# Replacement trials on a minibinder for Photosystem II extrinsic protein U

The target was Photosystem II extrinsic protein U from Synechocystis sp.

Target sequence: ELNAVDAKLTTDFGQKIDLNNSDIRDFRGLRGFYPNLASEIIKNAPYDTVEEVLDIPGLSETQKSRLEANLGSFTVTEPSIELTSGDDRINPGVY

Starting binder, 64 residues: SKEAIKEMVERVYRDYIEYMGGSSPTEFANMVVSSADNMNFSPKDAIPYIPEEYREVYIKYIQQ

All structures and binding changes described here were predicted by computation, and none was measured.

## Trial 1: S34D

When S34D was introduced into the starting design, predicted binding declined. Binder S34, on helix 2, had rested against target G32 and hydrogen-bonded to the backbone of target G32, Y34 and N36, as well as to the N36 side chain. The variant could not be placed reliably on the target, so its contacts were unknown. A larger, charged side chain may have been hard to accommodate with the rest of the binder as it then stood. The starting design remained the running best.

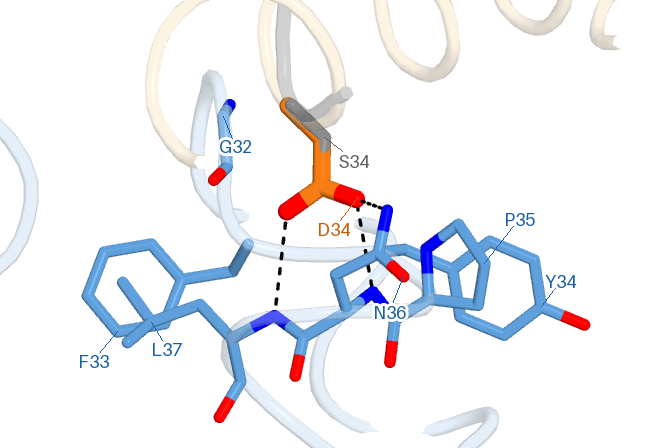
Binder S34D beside target G32, F33, Y34, P35, N36 and L37, with the old side chain in gray, the new one in orange and target residues in blue. Throughout, dashed lines are the polar contacts of just the one model drawn; the text follows the consensus of the predictions, so the two can differ.

## Trial 2: N38K+F41Y

For N38K+F41Y, the predicted binding verdict was favorable. On helix 2, binder N38 had touched target N36 and hydrogen-bonded to target Q63, whereas the longer lysine lay against both. Binder position 41, in a loop, made no lasting target contact with either side chain.

Elsewhere, binder E27 gained a salt bridge to target R28, binder V33 met target G32, and binder S35 hydrogen-bonded to target N36. Binder M20 left target R28, and binder S34 lost its bond to the target Y34 backbone. The lysine's location made it a plausible contributor, but neither replacement was tested alone. Both were carried forward.

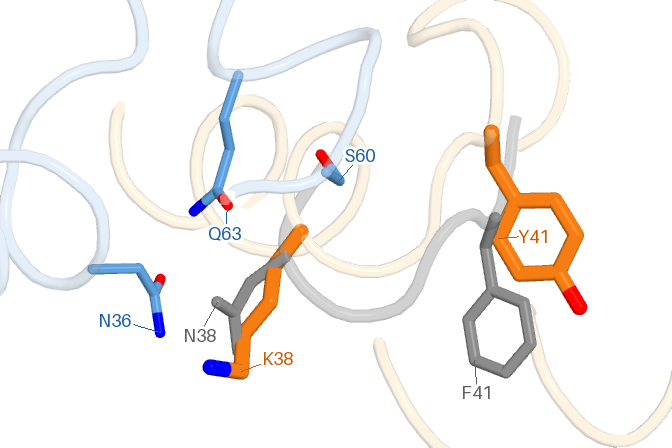
Binder N38K+F41Y with target N36, S60 and Q63.

## Trial 3: Y61E

The binder with Y61E was predicted to be a comparable hit to the running best. Binder Y61, on helix 4, had leaned against target R31 and hydrogen-bonded to it through the backbone. Glutamate kept that bond and exchanged the packing for a salt bridge. Among other shifts, binder N30 lost its bonds to the backbone of target R28 and G32, and binder E27 lost its salt bridge, which may have offset the new charge pair. Y61 was retained.

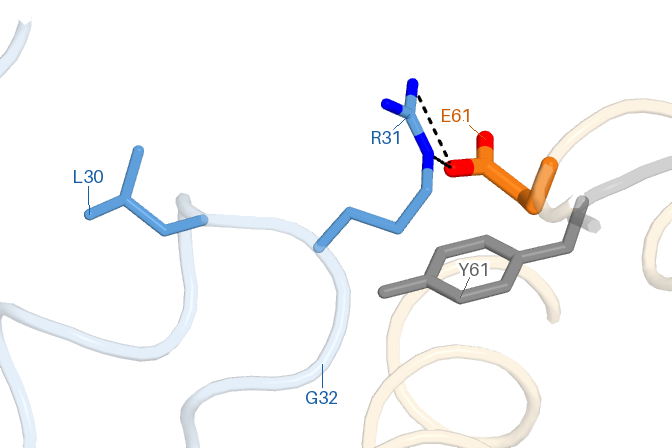
Binder Y61E with target L30, R31 and G32.

## Trial 4: N30D

In the N30D variant, predicted recognition of the target was poorer than in the running best. Binder N30, on helix 2, had hydrogen-bonded to the backbone of target R28 and G32, and no dependable bound arrangement emerged with aspartate. Asparagine can donate hydrogen bonds to backbone carbonyls and a charged aspartate cannot, so this site probably needed a donor. The replacement was dropped.

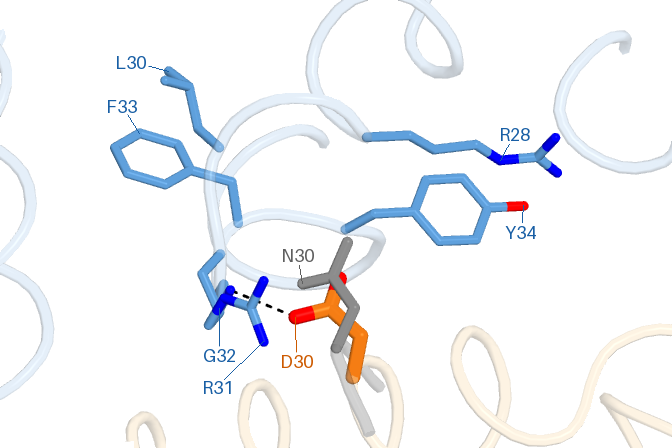
Binder N30D with target R28 and the stretch from L30 to Y34.

## Trial 5: D37N

When D37N was introduced into the running best, predicted binding declined sharply. Binder D37, on helix 2, had formed a salt bridge with target R66, nestled against target T62 and R66, and made a backbone hydrogen bond to target S60. The variant's placement was too uncertain to assign contacts. Because asparagine keeps roughly the same shape but removes the charge, the result suggested that pairing with target R66 anchored the binder. D37 stayed.

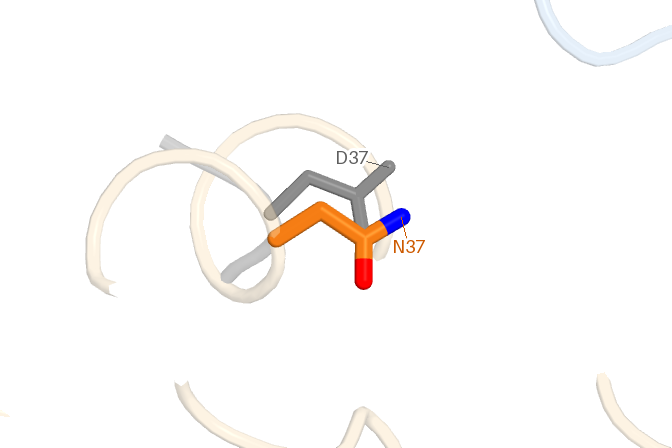
Binder D37N, with the old binder overlaid on the new pose and no target residue near enough to draw.

## Trial 6: M20F+K38N

For M20F+K38N, the computed binding verdict was unfavorable. Binder M20, on helix 1, had contacted target Y34, while binder K38 had lain along target N36 and Q63. The variant gave no trustworthy complex. Undoing the earlier lysine replacement might have removed useful packing, but that effect could not be separated from the effect of the bulkier phenylalanine. The pair was set aside.

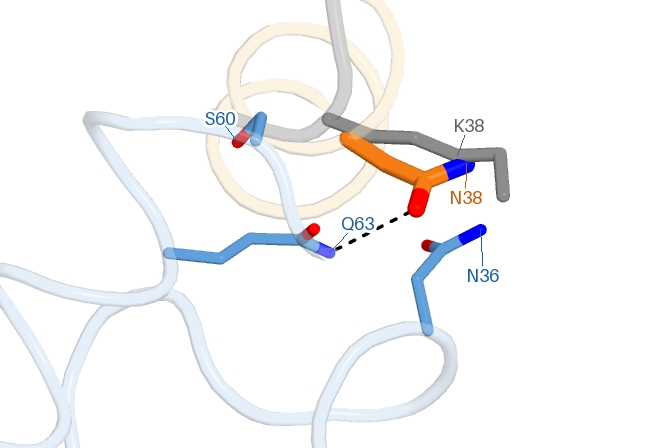
The K38N replacement in the binder, with target N36, S60 and Q63.

## Trial 7: N40D

The binder with N40D was predicted to be a slightly stronger hit than the running best. Binder N40, in a loop, had hydrogen-bonded to target S60 and T62 and to the backbone of target E61 and T62. Aspartate kept all but the S60 bond, while binder E27 lost its salt bridge to target R28. A carboxylate can suit the exposed backbone NH groups at the start of a helix, although the contact changes alone did not explain the small gain. N40D joined the running best.

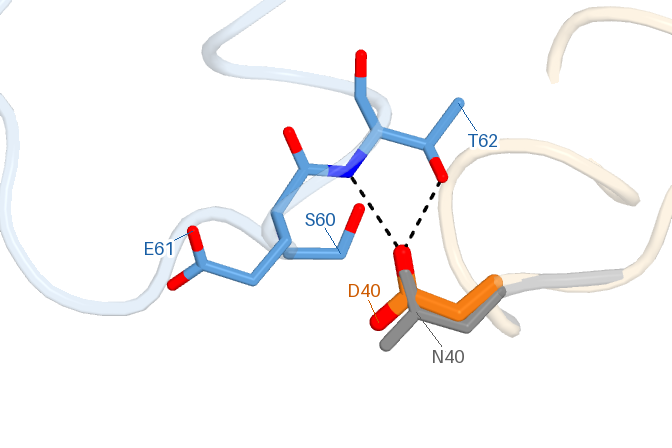
Binder N40D with target S60, E61 and T62, the old binder overlaid on the new pose.

## Trial 8: K60R

In the K60R variant, modelled recognition of the target was about equal to that of the running best. Neither lysine nor arginine at this helix 4 position held a steady target contact, which fitted the neutral result. Elsewhere, binder D40 engaged target S60 and binder E27 recovered its salt bridge, while some packing against target R66 and R31 disappeared. K60 was kept.

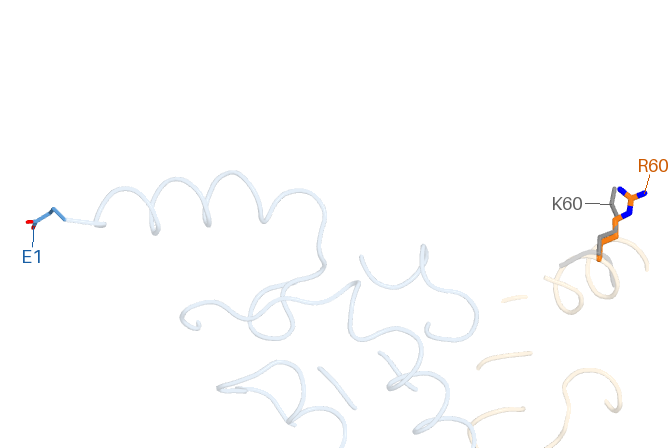
Binder K60R with target E1.

## Trial 9: Q64R

When Q64R was introduced into the running best, predicted binding held steady. Q64, the binder's C-terminal residue, had rested on target R31. Arginine instead made a backbone hydrogen bond to that residue and also bonded to the backbone of target E1. Chain ends tend to be mobile and exposed to water, which may be why these bonds brought no clear benefit. The replacement was not adopted.

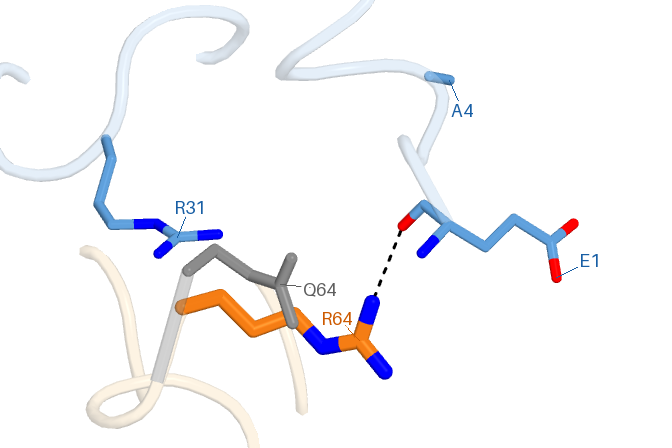
Binder Q64R with target E1, A4 and R31.

## Trial 10: M20Q

For M20Q, the predicted binding verdict was neutral. In this running best, binder M20 only grazed target R28 and Y34, and glutamine did the same. Binder E27 moved from target R28 to a salt bridge with target K8, and binder T26 and Y61 met target V5. Exchanging one flexible, loosely engaged side chain for another apparently mattered little. The running best was unchanged.

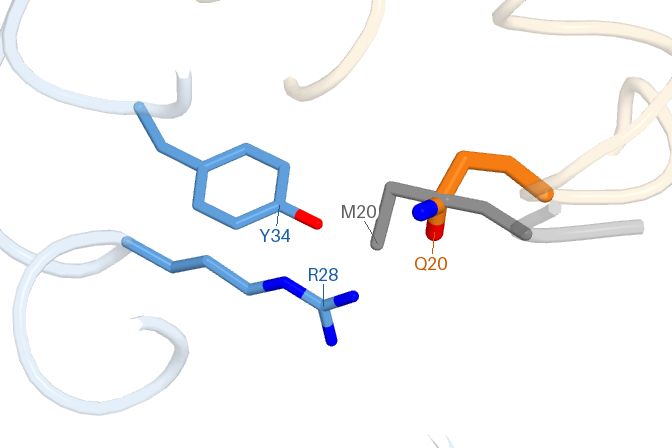
Binder M20Q with target R28 and Y34.

## Trial 11: S34D

The binder with S34D was predicted to be a stronger hit than the running best. Binder S34 had contacted and hydrogen-bonded to target G32 and N36. Aspartate fitted against target G32, Y34, P35 and N36, bonding to the N36 side chain and the backbone of target N36 and L37. Binder Q64 lost its packing against target R31.

Target P35 to L37 begin a helix, so the carboxylate plausibly capped its free NH groups. Yet the same replacement had lowered predicted binding in trial 1. The binder had since acquired N38K+F41Y+N40D, which may have seated it so that aspartate could fit, though no trial showed which of these mattered. S34D was carried forward.

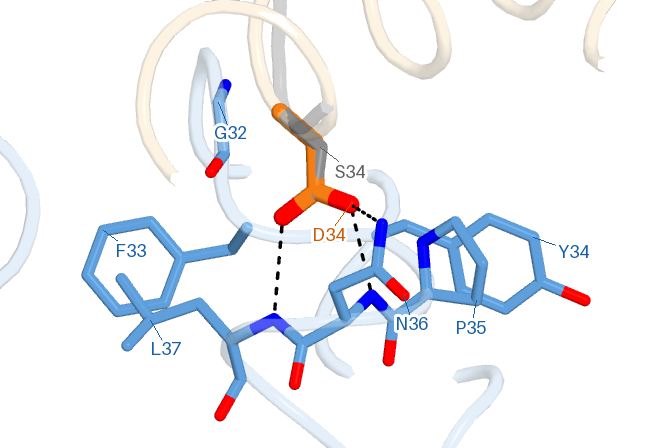
Binder S34D with the target stretch from G32 to L37.

## Trial 12: E27N+Q64Y

In the E27N+Q64Y variant, predicted recognition roughly matched that of the running best. Binder E27, on helix 2, had lain against target R28, which the shorter asparagine scarcely reached. At binder position 64, tyrosine preserved the backbone hydrogen bond to target R31, an interaction that needs no particular side chain. Small gains at target Y95 and L30 may have balanced the lost bond between binder S35 and target N36. Neither replacement was kept.

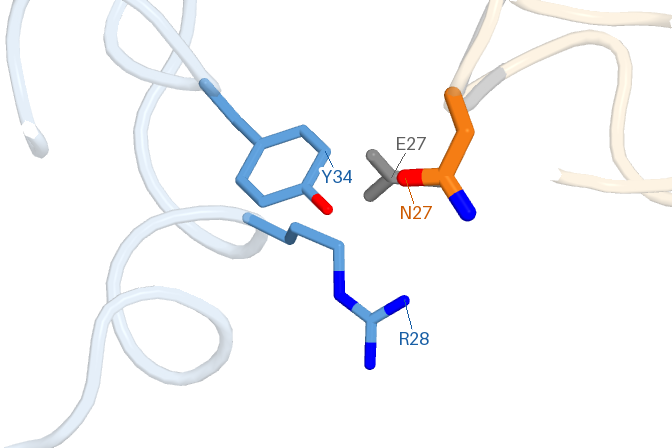
The E27N replacement in the binder, with target R28 and Y34.

## Trial 13: D40N

When D40N was introduced into the running best, computed binding held steady. Binder D40 had hydrogen-bonded to the side chain and backbone of target T62. Asparagine kept these bonds and added others to target S60 and the target E61 backbone, without clear benefit. Together with the slight effect in trial 7, this suggested that charge mattered little here. D40 remained.

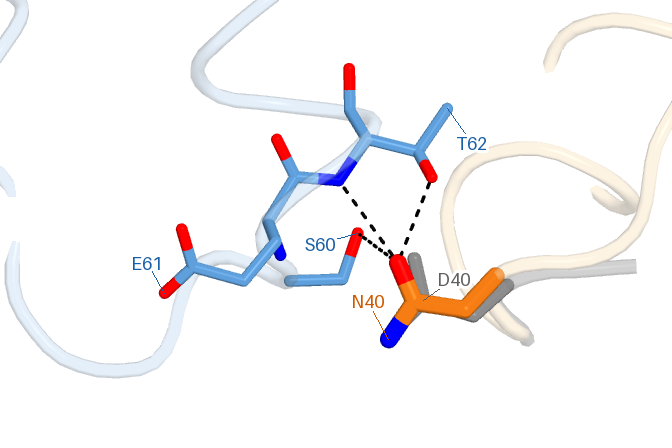
Binder D40N with target S60, E61 and T62.

## Trial 14: M20F+E27L

For M20F+E27L, the predicted binding verdict was strongly favorable. Previously, binder M20 had touched target Y34 and binder E27 had touched target R28. Now F20 and L27 each pressed against both, probably forming a nonpolar patch over the tyrosine ring and the arginine's hydrocarbon stem. Binder N30 added bonds to the backbone of target L30 and Y34, and binder D34 reached target F33, while binder S35 lost its bond to target N36.

M20F had also been part of the unfavorable pair in trial 6, and E27L was never tested alone, so the gain could be credited only to the combination. Both entered the running best.

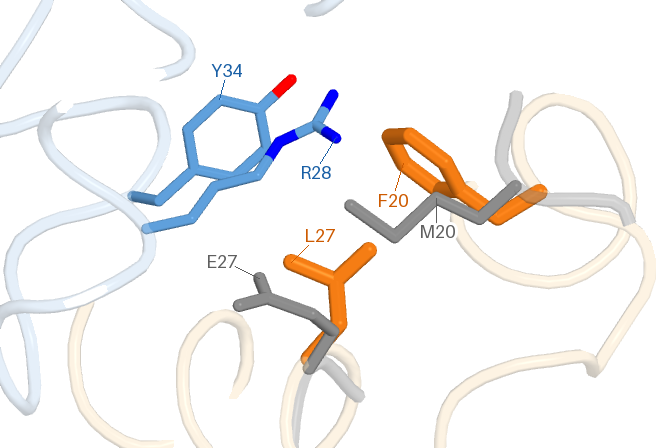
Binder M20F+E27L with target R28 and Y34.

## Trial 15: S35Y+D40G

The binder with S35Y+D40G was predicted to be a slightly weaker hit than the running best. Binder S35, on helix 2, had only brushed target N36, whereas tyrosine contacted target P35, N36 and Y95 and hydrogen-bonded to Y95. Glycine gave up the bonds from binder D40 to target T62, and binder D34 lost contact with target P35. Binder D15 and D37 gained bonds to target Y95 and T62, respectively. Crowding beside binder D34 or a looser loop might have outweighed the new contacts, but the cause was not isolated. The pair was dropped.

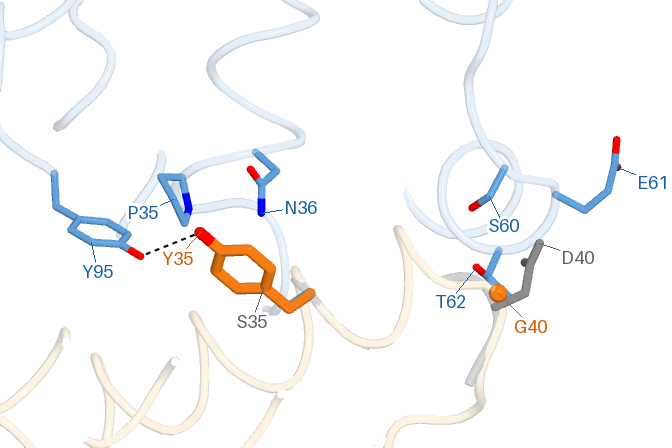
Binder S35Y+D40G with target P35, N36, S60, E61, T62 and Y95.

## Trial 16: D15E+D40G

In the D15E+D40G variant, predicted recognition was about equal to that of the running best. Binder D15, on helix 1, had made only glancing contact with target Y95, and glutamate made none that persisted. Glycine again removed the bonds from binder position 40 to target T62, perhaps compensated by a new backbone bond from binder D37 to the same residue. Glycine was thus tolerated in this pairing, but neither replacement was adopted.

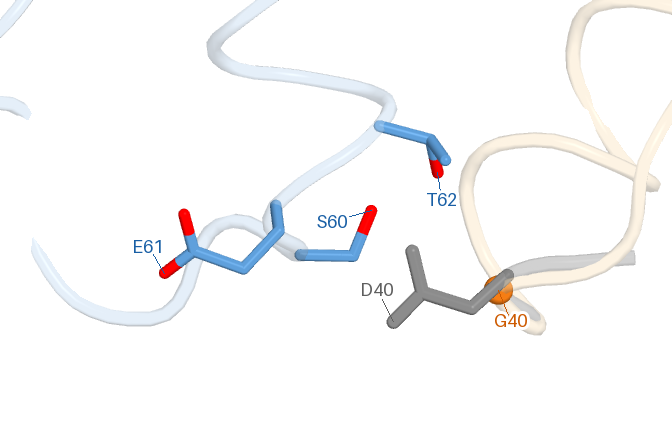
The D40G replacement in the binder, with target S60, E61 and T62.

## The final design

The overall best came from trial 14 and carried M20F+E27L+S34D+N38K+N40D+F41Y. It was predicted to bind far better than the starting design, and its interface was modelled with confidence.

Final sequence: SKEAIKEMVERVYRDYIEYFGGSSPTLFANMVVDSADKMDYSPKDAIPYIPEEYREVYIKYIQQ

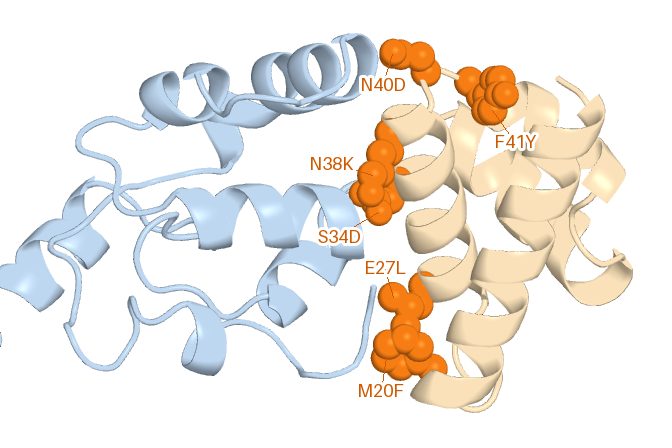
The whole final complex, with the target in pale blue, the binder in pale orange and side chains that differ from the start as orange spheres.

## What the predictions favored

The predictions favored an interface carried mainly by binder helix 2. Its polar positions called for an amide at 30, bonding to the target backbone between R28 and Y34, and an acid at 37, paired with target R66. Aspartate at binder position 34 suited the helix start around target N36 and L37, but only after N38K+F41Y+N40D were in place. Of those, binder K38 lay against target N36 and Q63, and binder D40 bonded to target T62. Hydrophobic side chains at binder positions 20 and 27, introduced together, were strongly favored against target R28 and Y34.

Binder positions 40, 60, 61 and 64 were fairly tolerant of the replacements tried, and extra polar contacts there brought no clear predicted gain. The predictions argued most against neutralizing binder D37, and also against an acid at position 30 and the M20F+K38N pair. They weighed mildly against combining a bulky tyrosine at binder position 35 with glycine at 40.